# Designing a minibinder for an XRE family transcriptional regulator

The target is a bacterial XRE family transcriptional regulator, or possibly one domain of it.

Target sequence: MSTSKRPWWDWVQKHLDDHNLLAADMVKRCSFDHARVSRWREGVNASVPHSKEVAEFFGMDVREGLIAAGYLTREESGLAEGSQAAKPRRLHVADLTDEELVDELARRLASRT

Starting minibinder: MSEKIEKAVELAVRLFNEYEPDEAYRIFGKEMSRLNDAGEITIRELDEIMEAADEAHREHEAQ

Predicted starting complex, target first:
């Protein structure tokens, strides 16, 4: 069997290890369930929405998730090969909901004078 | 402990006999998450159980 038979899951596992997290920790914080993770461990790549969500969970540019899931090459993404995406040591950005982000932007626009 | 894991895997195998794999995993994962929320298994035990269920599924498919 080739070493690349589950490129998506290998990428996810690497980042779980880097953050000292278990797959179960990820499932509790994200919208997908254990059934989905089990499919990924078998070599199924994530959907576009799930690949983006996992990248956000790790505090990474969503294009990194799309590359890992096979939807983009790194060249297509516009991310430079020698450039590293900023990796937060904490998952701070992933804690904001879409509504919280919209509210913050609206507040900043309202205070412009 | 391996006895918790063995009992959980027996449940997973019964579900694999009764349901399509994706549905069996959904039912099983939901139940194990419930046990974790109730404090009956730790998050580490939950993760270990789900990995053991993957192994049992591969054996079930080989039948």

All structures and binding effects described here are inferred by computation, and none has been observed experimentally.

## Design 1

The starting binder has no reliably predicted position on the target, so its residues have no known partners. What happens with Asp37→Phe/Leu46→Ile, in its second and third helices?

The pair ranks worse than the start and is dropped. The binder's placement remains uncertain, leaving no contacts to explain the difference.

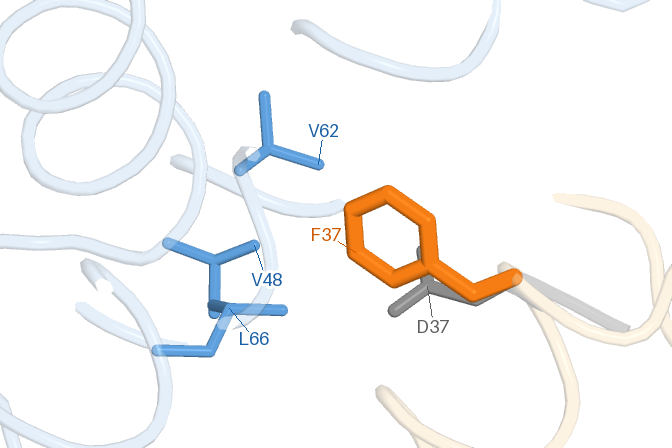
Asp37→Phe near target Val48, Val62 and Leu66, with the old binder laid onto the new pose, the old side chain gray, the new one orange and target residues blue. Only one of the repeated predictions is pictured each time, with dashes for its possible hydrogen bonds; only those that persist from model to model count as bonds in the text.

## Design 2

Does the starting binder fare differently with Pro21→Ala/Ile49→Ala, again in helices 2 and 3?

These changes are favored by the calculation and carried forward. The binder now settles into a defined position, although neither alanine touches the target consistently. The benefit may be indirect, through backbone shape or helix packing, and cannot be assigned to either change alone.

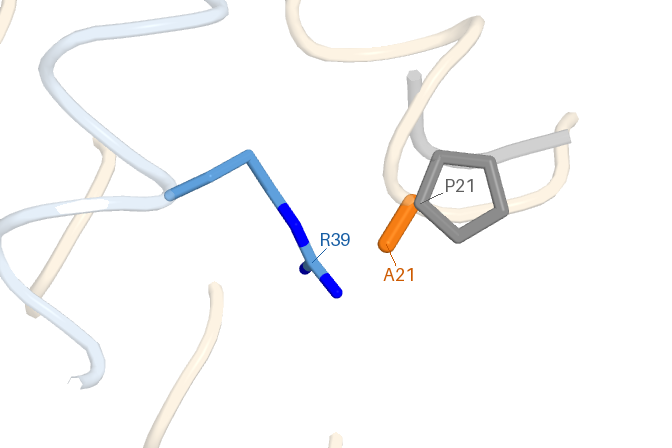
Pro21→Ala, shown with target Arg39.

## Design 3

Binder Asp47, in helix 3, rests against target Leu22 and Ala24, hydrogen-bonds to the backbone of Ala23 and Ala24, and forms a salt bridge with Arg41. What does Asp47→Gln do?

It is predicted to be highly damaging compared with design 2, and the model can no longer place the binder with confidence. Glutamine is longer and uncharged, so it probably cannot reproduce the way a short carboxylate engages both backbone and arginine.

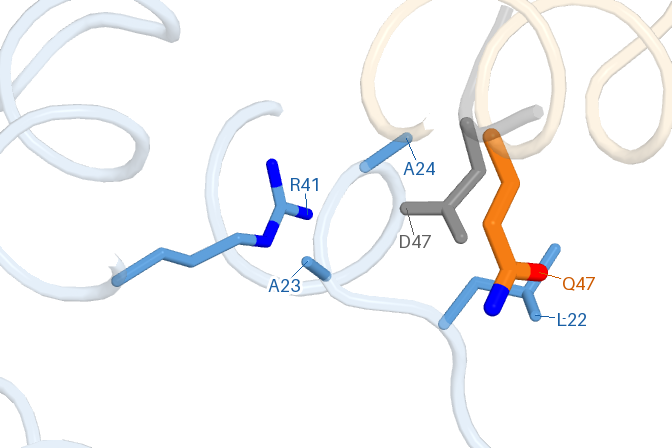
Asp47→Gln laid onto the earlier design's pose, with target Leu22, Ala23, Ala24 and Arg41.

## Design 4

Farther along helix 3, binder Asp54 hydrogen-bonds to target Ser38 and forms a salt bridge with Arg41. How does Asp54→Val compare with design 2?

It ranks far better and becomes the best design so far. Val54 packs against target Ser38 and Arg41. Elsewhere, binder Glu51 gains both packing and a salt bridge with Arg41, and binder Tyr25 now lies against target Arg39. A likely reading is that valine gives a snug fit with less cost for shedding water, while Glu51 takes over the charge pairing.

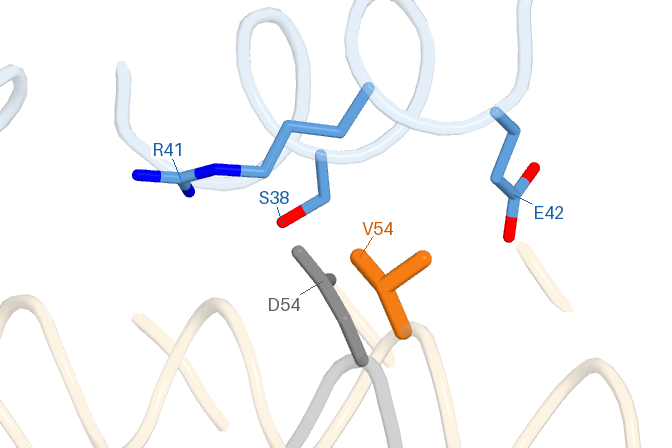
Asp54→Val, shown with target Ser38, Arg41 and Glu42.

## Design 5

In binder helix 3, Ile43 sits against target Ala24 and Lys28, and Arg44 against target Leu22. What follows from Ile43→Phe/Arg44→Lys?

The calculation strongly disfavors the pair relative to design 4. Phe43 contacts target Ala24 and Asp25, while Lys44 only grazes Leu22. Binder Asp47 also loses its packing on Leu22 and its salt bridge with Arg41. Disturbing that aspartate may account for the loss, though either change could be responsible.

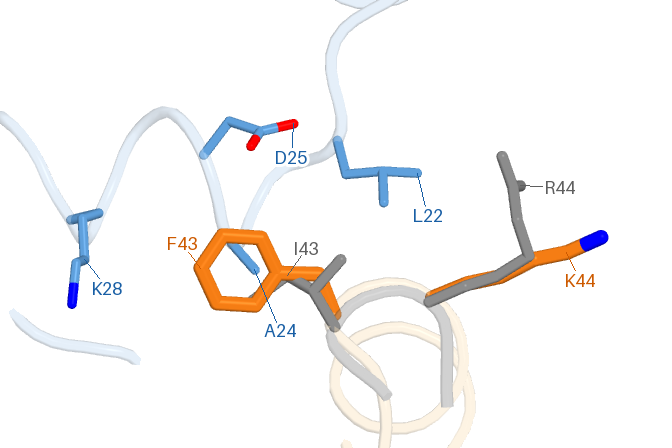
Ile43→Phe/Arg44→Lys, shown with target Leu22, Ala24, Asp25 and Lys28.

## Design 6

Binder Ile43 touches target Ala24 and Lys28, while binder Arg58, late in helix 3, lies close to the like charge of target Arg6. What is the effect of Ile43→Val/Arg58→Tyr?

Together they rank far worse than design 4. Val43 packs on target Leu22 in place of isoleucine's partners, and Tyr58 hydrogen-bonds to the backbone of target Glu42. Any relief of charge repulsion is apparently outweighed, perhaps by the altered packing, but the two effects cannot be separated.

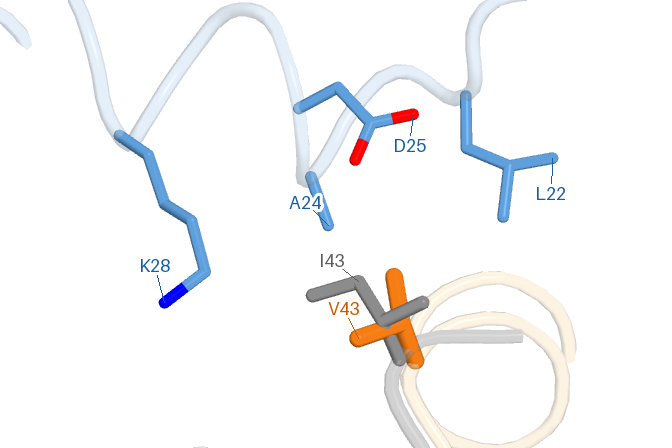
Ile43→Val, shown with target Leu22, Ala24, Asp25 and Lys28.

## Design 7

Binder Tyr25, in helix 2, lies across target Ala35, Ser38, Arg39 and Glu42 and hydrogen-bonds to Glu42. How does Tyr25→Met fare?

The change is predicted to be severely deleterious against design 4, and no dependable binding arrangement emerges. Methionine is hydrophobic, but it has neither a flat ring nor a hydroxyl, and this stretch of target helix may need both.

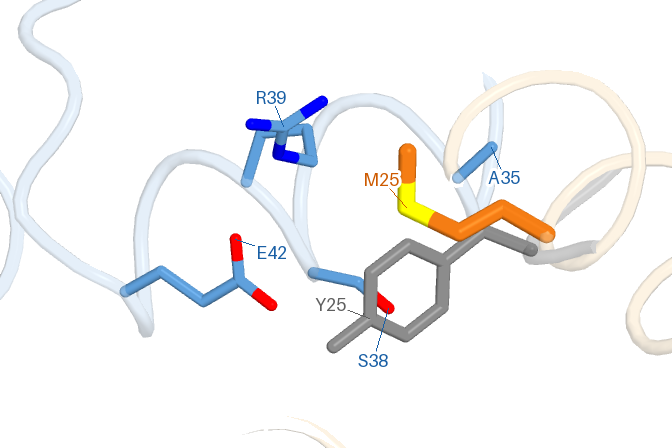
Tyr25→Met laid onto the earlier design's pose, with target Ala35, Ser38, Arg39 and Glu42.

## Design 8

Binder Arg44 leans on target Leu22, and binder Arg58 is near target Arg6. What comes of Arg44→Lys/Arg58→Leu?

This combination ranks far below design 4, with the binder's position left unresolved. Lys44 also appears in design 5, which casts suspicion on it, but it is never tested alone. Once again, removing the charge near target Arg6 is not enough to yield a net gain.

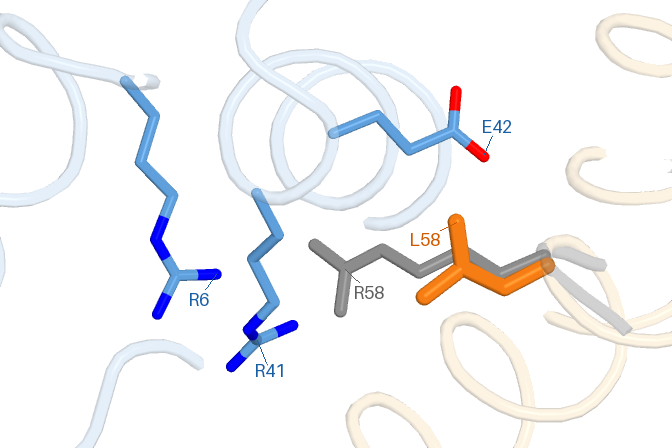
Arg58→Leu laid onto the earlier design's pose, with target Arg6, Arg41 and Glu42.

## Design 9

The target patch under binder Tyr25 includes both Arg39 and its hydrogen-bond partner Glu42. What does the calculation make of Tyr25→Arg?

It is heavily disfavored compared with design 4, and the predicted docking becomes unreliable. Arginine could in principle pair with target Glu42, but it gives up the aromatic ring and brings positive charge near target Arg39. Either could contribute.

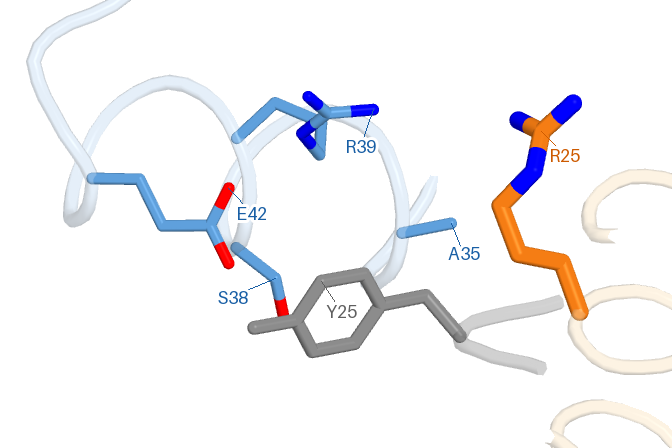
Tyr25→Arg laid onto the earlier design's pose, with target Ala35, Ser38, Arg39 and Glu42.

## Design 10

Binder Arg44 has a nonpolar partner in target Leu22. How does Arg44→Ile affect the design?

Relative to design 4, it is predicted to be very damaging, and the binder no longer docks in a definite way. A hydrophobic side chain is evidently not sufficient. Arginine's reach or charge may matter, or it may suit the helix better than branched isoleucine does.

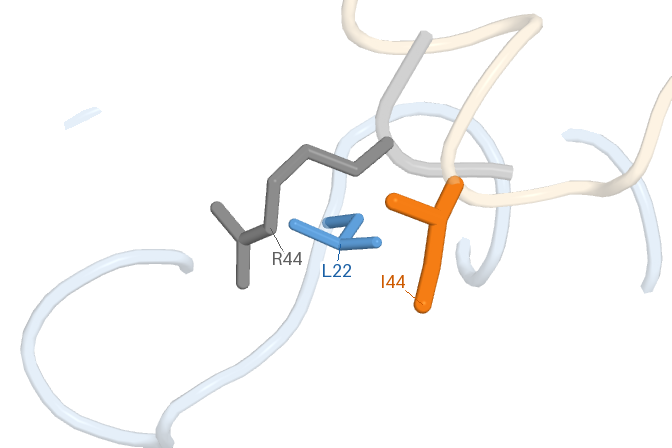
Arg44→Ile, shown with target Leu22.

## Design 11

Binder Tyr25 covers the target helix from Ala35 to Glu42. What results from Tyr25→Ile?

The variant ranks far worse than design 4 and has no trustworthy placement. Compact isoleucine probably cannot span that surface, and it cannot hydrogen-bond to target Glu42. As with methionine, nonpolar character alone does not replace tyrosine.

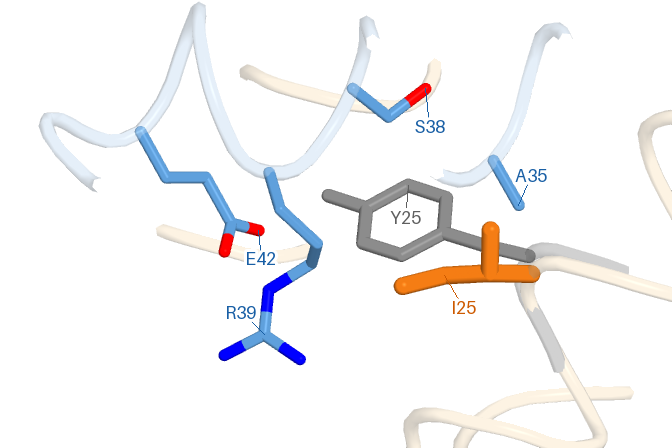
Tyr25→Ile laid onto the earlier design's pose, with target Ala35, Ser38, Arg39 and Glu42.

## Design 12

Where binder Arg44 meets target Leu22, what happens with the shorter, neutral side chain of Arg44→Asn?

The calculation disfavors it by a wide margin against design 4. Asn44 still packs on Leu22, so the contacts do not explain the drop. Asparagine shares with isoleucine a shorter reach, no charge and a weaker helix preference than arginine, any of which might matter.

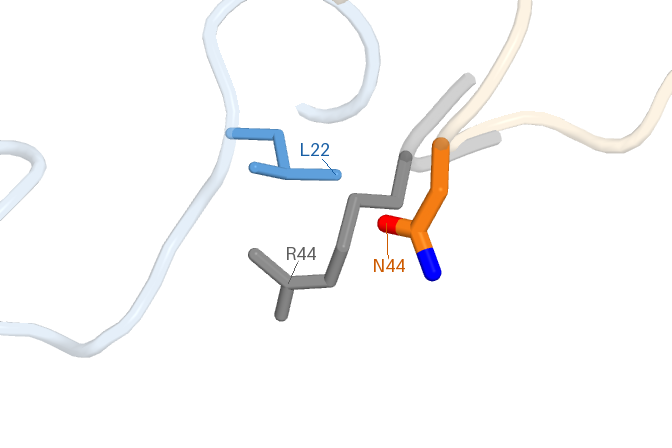
Arg44→Asn, shown with target Leu22.

## Design 13

Binder His57, in helix 3, hydrogen-bonds to target Glu42. What does His57→Arg bring?

It is predicted to be beneficial and replaces design 4 as the best design so far. Arg57 packs against target Glu42 and forms a salt bridge with it, while binder Ala21 gains contact with target Arg39. The new arginine also comes close to the positive charge of Arg39, but its pairing with the glutamate seems to outweigh that cost.

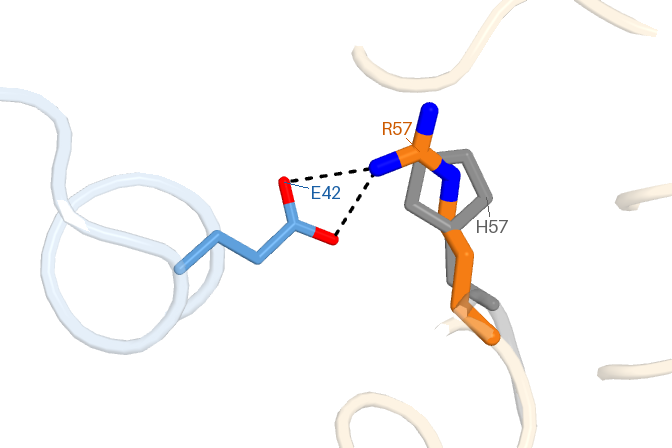
His57→Arg, shown with target Glu42.

## Design 14

Binder Tyr25 contacts target Ala35, Ser38, Arg39 and Glu42, and binder Ile43 contacts target Ala24 and Lys28. How does Tyr25→Lys/Ile43→Trp compare with design 13?

The pair is predicted to be strongly deleterious, leaving the binder without a settled position. Losing the tyrosine could suffice, judging by its other replacements, so little can be concluded about tryptophan itself.

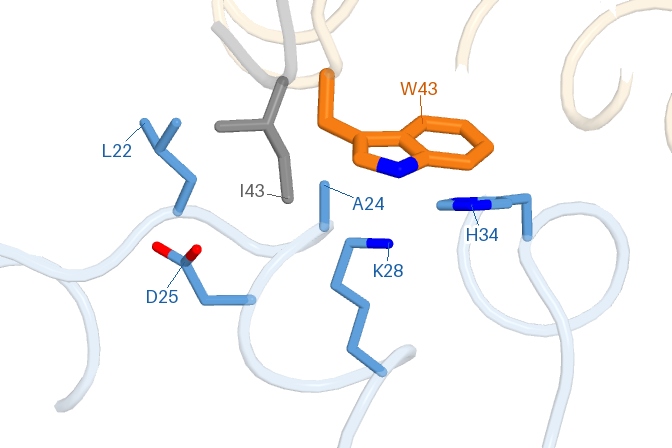
Ile43→Trp laid onto the earlier design's pose, with target Leu22, Ala24, Asp25, Lys28 and His34.

## Design 15

Binder Arg26, in helix 2, just brushes target Ala35, while binder Ile43 rests on target Ala24 and Lys28. What is the outcome of Arg26→Met/Ile43→Tyr?

It ranks worse than design 13. Both new residues keep their predecessors' contacts, and binder Asp47 adds packing on target Ala23. However, binder Ala21 loses its contact with target Arg39, and binder Arg57 no longer packs on target Glu42. This suggests a small shift that loosens the other end of the interface, with neither change singled out as the cause.

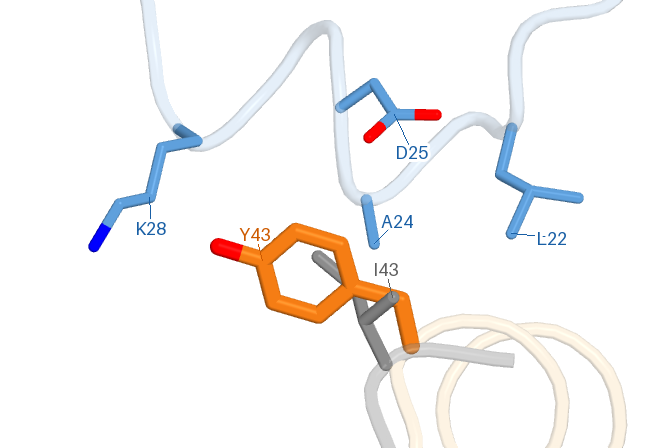
Ile43→Tyr, shown with target Leu22, Ala24, Asp25 and Lys28.

## Design 16

Binder Gly29, in helix 2, makes only glancing contact with target His34. What does the added methyl group of Gly29→Ala do?

The change is predicted to be highly damaging relative to design 13, even though Ala29 now packs on His34. The two proteins may approach so closely here that even a methyl group crowds the fit.

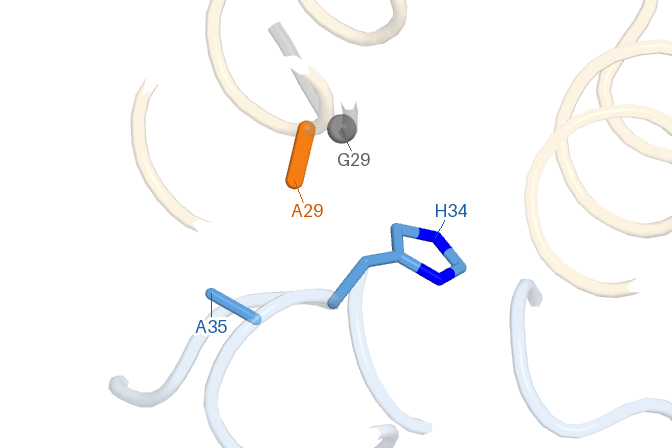
Gly29→Ala, shown with target His34 and Ala35.

## What the target wants from a binder

Design 13 is the best overall. It carries Pro21→Ala/Ile49→Ala/Asp54→Val/His57→Arg, ranks far better than the start and has a confidently predicted interface.

Final minibinder: MSEKIEKAVELAVRLFNEYEADEAYRIFGKEMSRLNDAGEITIRELDEAMEAAVEARREHEAQ

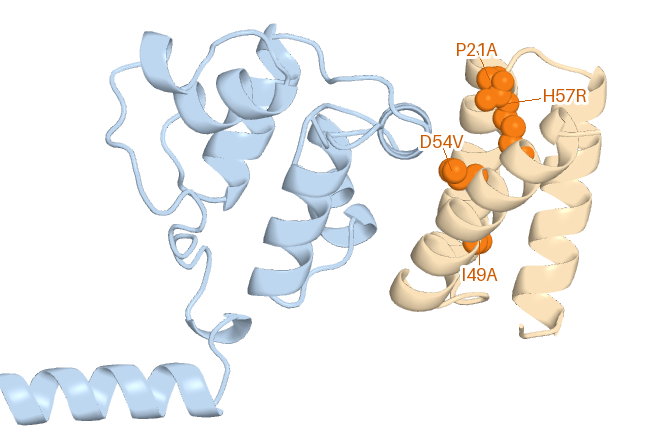
The final complex, with the target pale blue, the binder pale orange and side chains that differ from the start as orange spheres.

The predictions favor a binder that presents helices 2 and 3 to the target's Leu22–Lys28 and His34–Glu42 stretches. In helix 2, they favor tyrosine at position 25, whose ring covers the target helix while its hydroxyl can reach Glu42, and glycine at 29 beside target His34. Alanines at binder positions 21 and 49 are favored as a pair.

In helix 3, the calculations prefer a short acid at 47, for the target backbone at Ala23 and Ala24 and for Arg41. They also favor nonpolar valine at 54 against target Ser38 and Arg41, arginine at 57 opposite target Glu42, and arginine at 44 beside target Leu22. Isoleucine at 43, against target Ala24 and Lys28, is best retained, though its replacements are tested only in pairs.

Other modelled contacts are never tested in isolation. Binder Asp22 and Glu51 form salt bridges with target Arg39 and Arg41, respectively. Binder Leu46 and Met50 pack on target His34, and binder Arg58 hydrogen-bonds to the backbone of target Arg41.

The predictions argue against replacing binder Tyr25 with aliphatic or basic side chains, exchanging Asp47 for glutamine, shortening Arg44 or adding bulk at Gly29. They also caution against judging a change by one contact, since the top-ranked design tolerates nearby like charges while extra packing at position 29 is disfavored.